Target, coenzyme F420H(2) oxidase (FprA): VTIVYDTMHYSTQKMAHEIAEGIMAEGYDVEMFFLHEDERSEIVKSILDSKAIAIGAPTINDEPYPSIGDLMYYLKGLRFERTGIKRKAVTFGSMGGKGGTPASLGKDLGEYGFDVVDTCEVYYVPDEEENKACFKLGQKLVEEAKKI

Starting antibody Fv: VH: QVQLVQSGAEVKKPGASVKVSCKASGYTFTLYWIHWVRQAPGQGLEWMGHINPSSGSTTYAPRLQDRVTMTRDTSTSTVYMELSSLRSEDTAVYYCARVYQFGSGFDYWGQGTTVTVSS VL: DVVMTQSPLSLPVTLGQPASISCKSSQSLVYSYGKTYLNWFQQRPGQSPRRLIYEVSNLDSGVPDRFSGSGSGTDFTLKISRVEAEDVGVYYCMQGTHRPYTFGQGTRLEIK

Predicted starting complex, target first:
Amino acid sequence: VTIVYDTMHYSTQKMAHEIAEGIMAEGYDVEMFFLHEDERSEIVKSILDSKAIAIGAPTINDEPYPSIGDLMYYLKGLRFERTGIKRKAVTFGSMGGKGGTPASLGKDLGEYGFDVVDTCEVYYVPDEEENKACFKLGQKLVEEAKKI
Amino acid sequence: QVQLVQSGAEVKKPGASVKVSCKASGYTFTLYWIHWVRQAPGQGLEWMGHINPSSGSTTYAPRLQDRVTMTRDTSTSTVYMELSSLRSEDTAVYYCARVYQFGSGFDYWGQGTTVTVSS
Amino acid sequence: DVVMTQSPLSLPVTLGQPASISCKSSQSLVYSYGKTYLNWFQQRPGQSPRRLIYEVSNLDSGVPDRFSGSGSGTDFTLKISRVEAEDVGVYYCMQGTHRPYTFGQGTRLEIK
């Protein structure tokens, strides 16, 4: 399972960690990528080798981060709908205002050939219940991926 | 109770290689990047590079990229840094350090490993 | 490479007096969306470095509130409101905005 995220604060990183813990609790390995530290080619290679992905970003001015937009544009060009595998996906993120980034990313991933099974969005910093929800999201992603 | 425990001091001749280990405990090893920083005697700190323990992906400082290799073993929660073609100016204390959040520096450091390169 | 220049390089201070360390970068440390990744480290004699401040002004856990950080863009300052004996050591600024990550030369704080 591949997790890719971008963040302004700890919030999206914390969500990514909780999702990863949920996946690992089911006995699966996670490759985790942060867009500002990791190379896009390594991220794309990991996605191509995976049946399940999680993509996260915070909302900025009701828009995704430019770095996440660059990744999404690249994934569009790869034509995942033509691979014959309908990979499972979740999206996640934190917001300080209107929000909606996880839903927007999910719509785009669906158009690119992913089966988006759920989203998770929190206000500012995830509380204990939101951390548990992210953990369960990781478990759900693996559960859905096993159906492939 | 995050801990980074490094291997012991090394004495090497010019031209040899050294491999320093850094064993992590007290946290989920694959979720946090490990960086390497060195400090020559009486000098400041120099960033050497980092490794993503979940994927094994690395980024090296340009000055060292032809001589440094970083690897990890997830089963033992250990990161390794190998520096080849050693020179006397590579004499330094080598530290591993964990990054909690991108760009915000290193929240936990290993105890340091002294590498001495002398003829 | 971004050059980080600290001043002074040697800072003798009387116990109980304030201390101030300047750090200047050769490029802006403002990252996308306004984040500024300027960090401060303390290295006591014979010890590994310890983070004091991250993102310009945020105190790390367990750091006394006599330490503070400020600045923006390319100019940053670490202040100690009242120097104590345990503050002896070398202080480094570090930028995490640009690769490779780089440190200042260090400022040696001594009690005179």

The site centred on the target strand from Val30 to Phe34 and the loop after it, which carries His36 and the acidic run of Glu37, Asp38 and Glu39. Beside these lay a helical face presenting Tyr10, Gln13, His17, Ala20, Glu21 and Met24. In the starting design, the heavy chain covered the helix and strand, both chains met the acidic loop, and light CDR-L1 reached the target loops around Met8 and Tyr65.

All structures and binding effects described here were predicted, and none was measured. Residues are numbered sequentially along each chain. Each mutant was built from, and compared with, the best design up to that point, called the reference.

## Heavy L31W

Heavy L31W underperformed the starting design in silico by a wide margin. In CDR-H1, Leu31 had rested against target His17, Glu21 and Met32, where helix meets strand, and its backbone had hydrogen-bonded to His17. The tryptophan mutant could not be placed reliably on the target. Its double ring may have been too large for this space, and the edit was dropped.

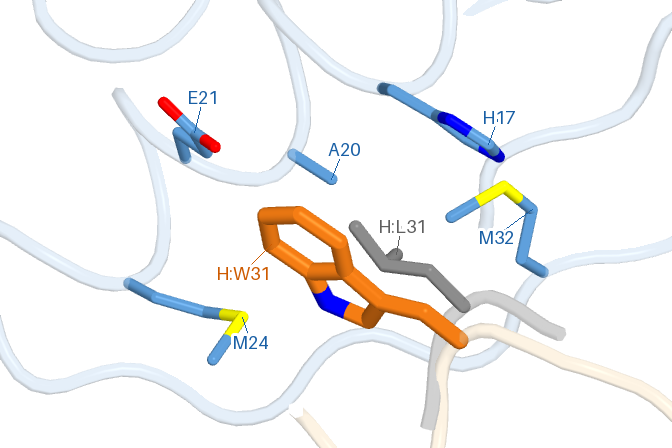
Heavy L31W near target His17, Ala20, Glu21, Met24 and Met32, with the old side chain in gray, the new one in orange and target residues in blue. These views use one predicted model apiece and draw its polar contacts as dashes; only those that persist from model to model count as bonds in the text.

## Heavy L31F

With heavy L31F, the mutant outperformed the starting design in silico and became the reference. Phe31 preserved the leucine's contacts, including the backbone hydrogen bond, and also reached target Ala20 and Met24. A single flat ring apparently covered more of this largely nonpolar patch than leucine could, without the bulk of tryptophan.

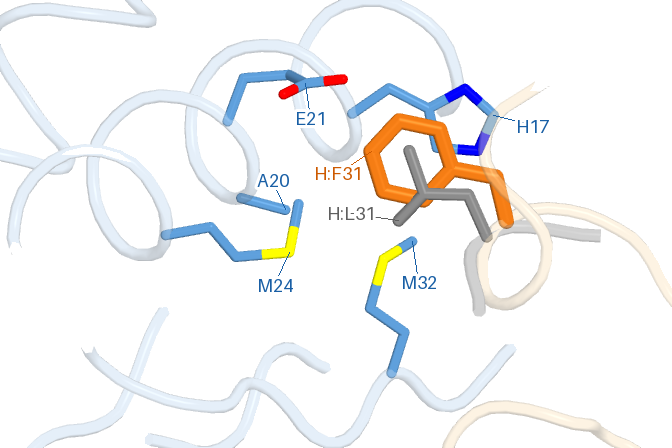
Heavy L31F beside target His17, Ala20, Glu21, Met24 and Met32.

## Heavy F102D

Heavy F102D severely underperformed the reference in silico. From CDR-H3, Phe102 had lain against target Phe34, His36 and Glu37, whereas the mutant gave no dependable model of the complex. Aspartate removed the ring and introduced a negative charge at a position facing Glu37. Either change could have been responsible, and phenylalanine stayed.

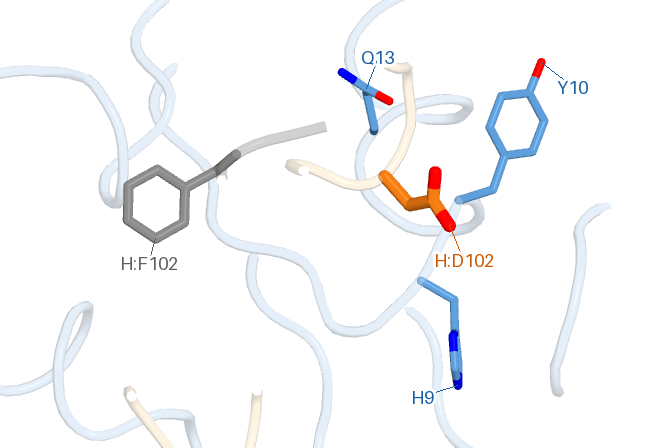
Heavy F102D, with the old binder laid onto the new pose and target His9, Tyr10 and Gln13 drawn.

## Heavy S54A

The heavy S54A mutant also fell far short of the reference in silico and was set aside. Ser54, in CDR-H2, had touched target Glu31 and hydrogen-bonded to the backbone of Met32. With alanine, the binding geometry was too uncertain to interpret. Because the edit removed only a hydroxyl, the result suggested that this bond to the strand helped to anchor the loop.

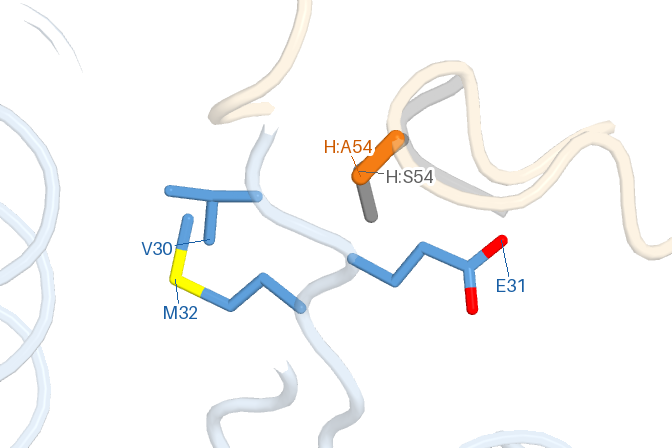
Heavy S54A alongside target Val30, Glu31 and Met32.

## Heavy W33H

Heavy W33H ran about level with the reference in silico and was not kept. Trp33 of CDR-H1 had covered target Phe34, Glu37 and Asp38. The smaller histidine still met Phe34 and Glu37 and formed a hydrogen bond to the latter, but it no longer reached Asp38.

Nearby, heavy Gln101 left target Tyr10 for backbone hydrogen bonds to Thr7 and Met8, while heavy Phe102 lost contact with target Phe34. The polar gains may have roughly offset the lost packing.

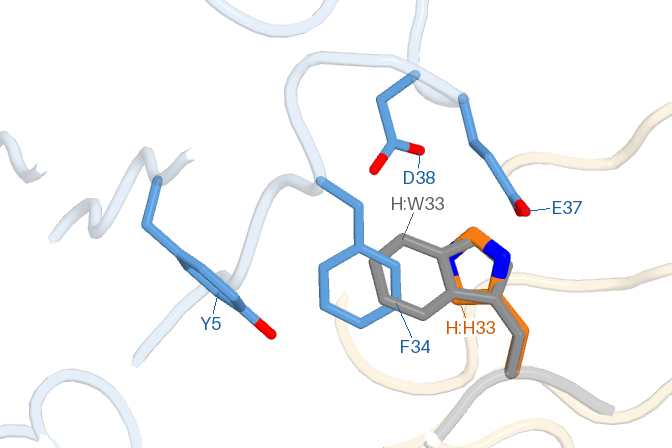
Heavy W33H among target Tyr5, Phe34, Glu37 and Asp38.

## Heavy N52F

In silico, heavy N52F underperformed the reference by a large margin. Asn52 of CDR-H2 had linked two parts of the site, hydrogen-bonding to the backbone of target Met32 and to Asp38. No trustworthy placement emerged for the mutant. A phenylalanine side chain can make neither bond and needs more room, which plausibly explained the loss. Asparagine was retained.

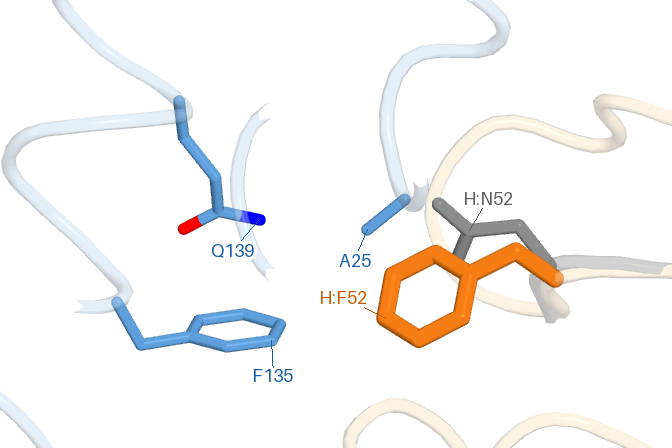
Heavy N52F, with the old binder superimposed on the new pose and target Ala25, Phe135 and Gln139 drawn.

## Heavy W33Y

Heavy W33Y outperformed the reference in silico and was carried forward with L31F. Like tryptophan, Tyr33 lay against target Phe34, Glu37 and Asp38, but it added hydrogen bonds to the Phe34 backbone and to Asp38. Tyrosine seemed to suit this boundary between aromatic and acidic surface because its hydroxyl supplied polar bonds while the packing survived. Histidine had gained a bond but given up Asp38.

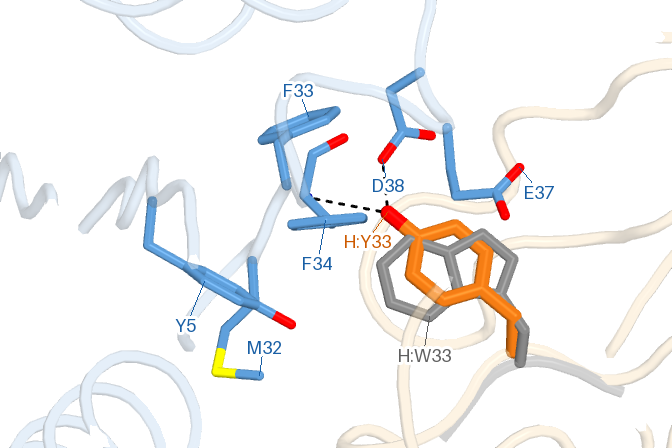
Heavy W33Y with target Tyr5, Met32, Phe33, Phe34, Glu37 and Asp38.

## Heavy H50E

Heavy H50E made little difference in silico, so the reference stood. His50 of CDR-H2 had touched target Glu37 and hydrogen-bonded to it, and glutamate replaced those interactions with two negative charges close together. Elsewhere, heavy Ser54 gained a bond to the backbone of target Val30, and light Tyr33 shifted from target Tyr65 toward Asp6 and Pro58. The contacts did not clearly explain why the expected repulsion cost so little.

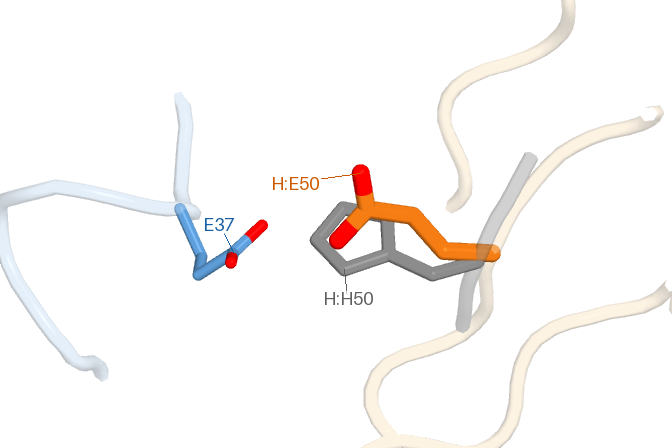
Heavy H50E next to target Glu37.

## Heavy H50R

The heavy H50R mutant slightly outperformed the reference in silico and replaced it. Where histidine had engaged only target Glu37, arginine formed salt bridges with both Glu37 and Asp38 and hydrogen-bonded to the Glu37 backbone. A long, positive side chain was a natural match for this acidic loop. Still, the small gain and the tolerance of glutamate implied that charge here had only a modest effect on predicted binding.

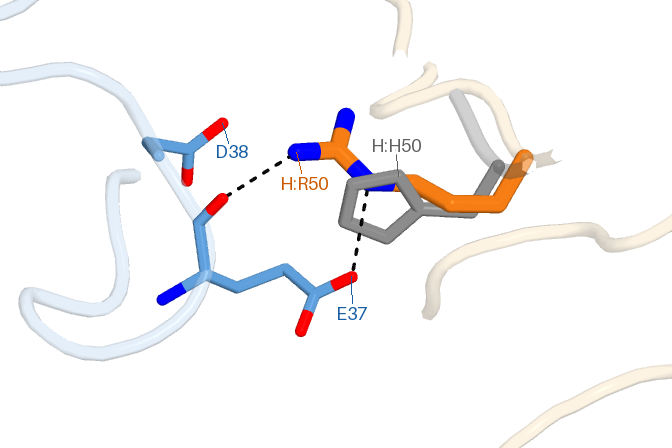
Heavy H50R facing target Glu37 and Asp38.

## Heavy Q101T/light Y33K

Together, heavy Q101T/light Y33K underperformed the reference in silico, and neither edit was kept. In CDR-H3, threonine maintained the glutamine's contact with target Tyr10. The larger change came in CDR-L1, where light Tyr33 had hydrogen-bonded to target Asp6 and nestled against Asp6, Met8 and Tyr65. Lysine only grazed Met8 and Pro66 and formed no salt bridge with Asp6. Losing the tyrosine was the likelier cause, although the edits were not tested separately.

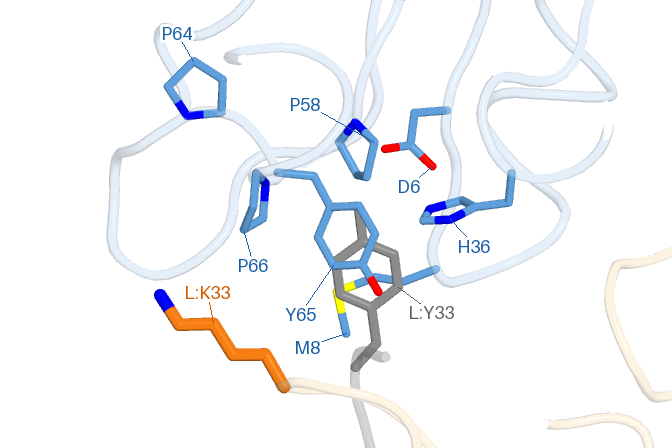
Light Y33K with target residues including Asp6, Met8, His36, Tyr65 and Pro66.

## Heavy Q101I/F102H

Heavy Q101I/F102H roughly matched the reference in silico and was not adopted. Ile101 met target Tyr10 as glutamine had. His102 preserved the phenylalanine's contacts with target Phe34, His36 and Glu37 and added a hydrogen bond to Glu37. Meanwhile, heavy Arg50 lost its packing against Glu37, and light Tyr33 moved from target Met8 toward Ile60, Pro64 and Pro66. A polar ring thus appeared acceptable at heavy position 102, at least in this pairing.

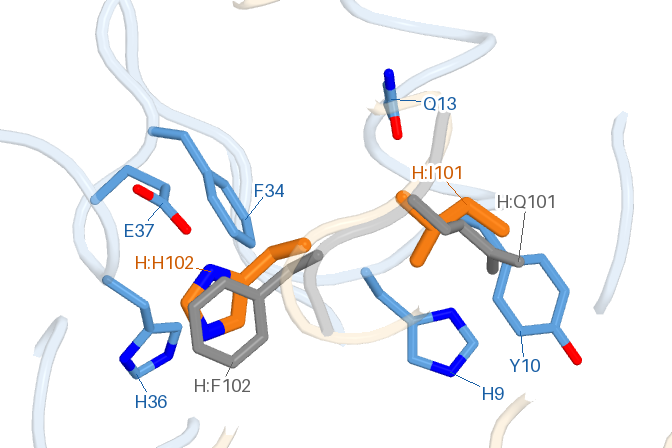
Heavy Q101I/F102H with target His9, Tyr10, Gln13, Phe34, His36 and Glu37.

## Heavy R50K/F102Y

For heavy R50K/F102Y, performance in silico was essentially unchanged, and the reference remained. Lys50 held the salt bridge and backbone bond to target Glu37 but lacked the arginine's bridge to Asp38. Tyr102 touched the same target residues as phenylalanine, and its hydroxyl added no bond to the target. Among other shifts, heavy Gln101 gained a hydrogen bond to target Tyr10, while heavy Phe31 lost its backbone bond to His17. Conserving the charge and the ring probably preserved most of what these positions contributed.

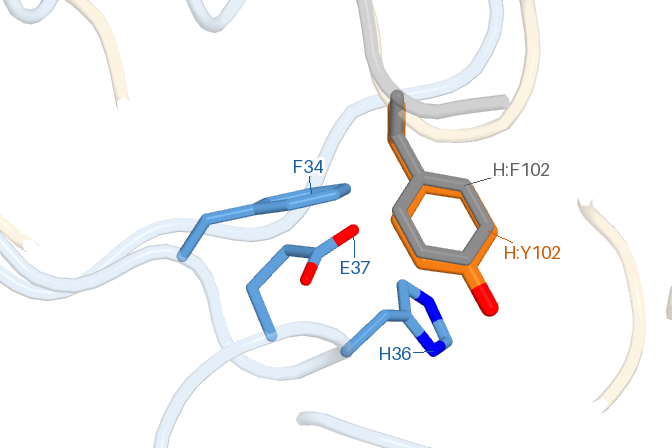
Heavy F102Y beside target Phe34, His36 and Glu37.

## Heavy T59K/F102W

Heavy T59K/F102W outperformed the reference in silico, and both edits were carried forward. Thr59 of CDR-H2 had only brushed target Glu37. The longer lysine hydrogen-bonded to the Glu37 backbone and lay against Glu39, forming a salt bridge with it. Trp102 retained the contacts with target Phe34, His36 and Glu37 and added a hydrogen bond to Glu37, something an indole can donate and a phenyl ring cannot. Both edits engaged the acidic loop more fully, so the gain could not be assigned to either alone.

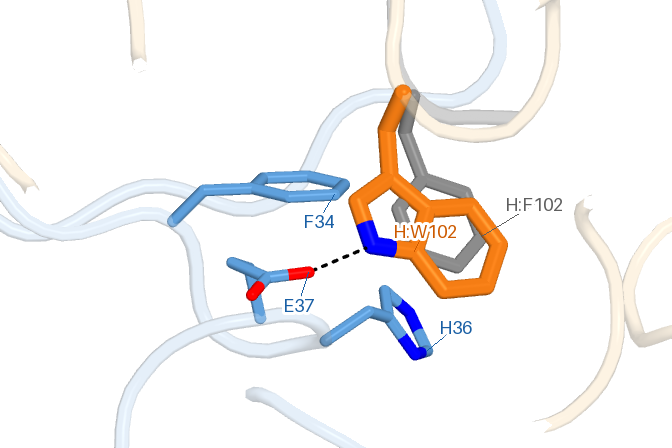
Heavy F102W with target Phe34, His36 and Glu37.

## Heavy N52Y

The heavy N52Y mutant underperformed the reference in silico and was discarded. Tyr52 leaned on target Met32 and Phe33 and hydrogen-bonded to Tyr5, but it gave up the asparagine's bonds to the Met32 backbone and Asp38. Heavy Ser54 and Ser55 found new backbone bonds along the strand, whereas heavy Tyr33 lost its bond to target Phe34 and heavy Thr28 lost its bond to Glu21. As with phenylalanine, a large ring seemed a poor substitute for a compact amide within this polar network.

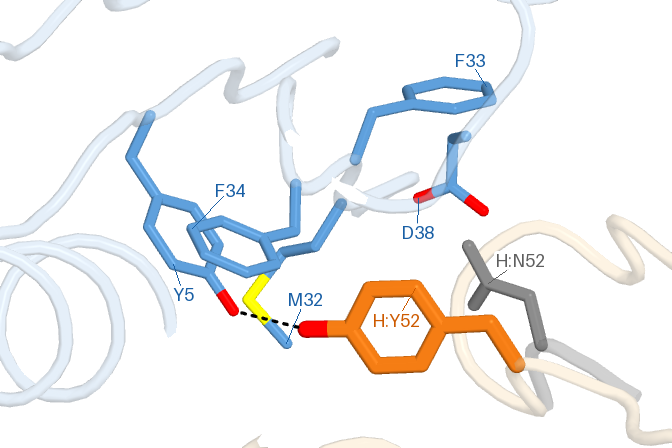
Heavy N52Y among target Tyr5, Met32, Phe33, Phe34 and Asp38.

## The resulting design and the target's preferences

The best design carried heavy L31F/W33Y/H50R/T59K/F102W and an unchanged light chain. It far outperformed the starting design in silico, although confidence in its modelled interface was only moderate.

Final sequence: VH: QVQLVQSGAEVKKPGASVKVSCKASGYTFTFYYIHWVRQAPGQGLEWMGRINPSSGSTKYAPRLQDRVTMTRDTSTSTVYMELSSLRSEDTAVYYCARVYQWGSGFDYWGQGTTVTVSS VL: DVVMTQSPLSLPVTLGQPASISCKSSQSLVYSYGKTYLNWFQQRPGQSPRRLIYEVSNLDSGVPDRFSGSGSGTDFTLKISRVEAEDVGVYYCMQGTHRPYTFGQGTRLEIK

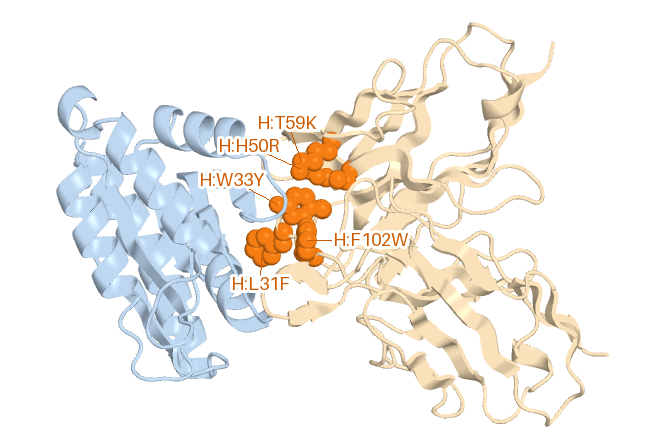
The whole final complex, with the target in pale blue, the binder in pale orange and side chains that differ from the start as orange spheres.

The predictions favored aromatic side chains matched to their surroundings. At heavy 31, this meant phenylalanine against the target helix near Ala20 and Met24, in preference to leucine and especially tryptophan. At heavy 33, it meant tyrosine, which both covered and hydrogen-bonded to target Phe34 and Asp38. Heavy 102 accepted several rings against target Phe34, His36 and Glu37, with tryptophan in the best design, though the alternatives to phenylalanine were tried only alongside other edits.

Opposite the target's acidic loop, the predictions leaned toward long, positive side chains: mildly for arginine at heavy 50, and as part of a pair for lysine at heavy 59. Light Arg99, which was never varied, also formed a salt bridge with target Glu37. Along the strand, they favored small hydrogen-bonding residues, heavy Asn52 and Ser54, directed at the backbone of target Met32. They argued against bulky rings at heavy 52, removal of the hydroxyl at heavy 54, aspartate at heavy 102 and, less certainly, lysine in place of light Tyr33.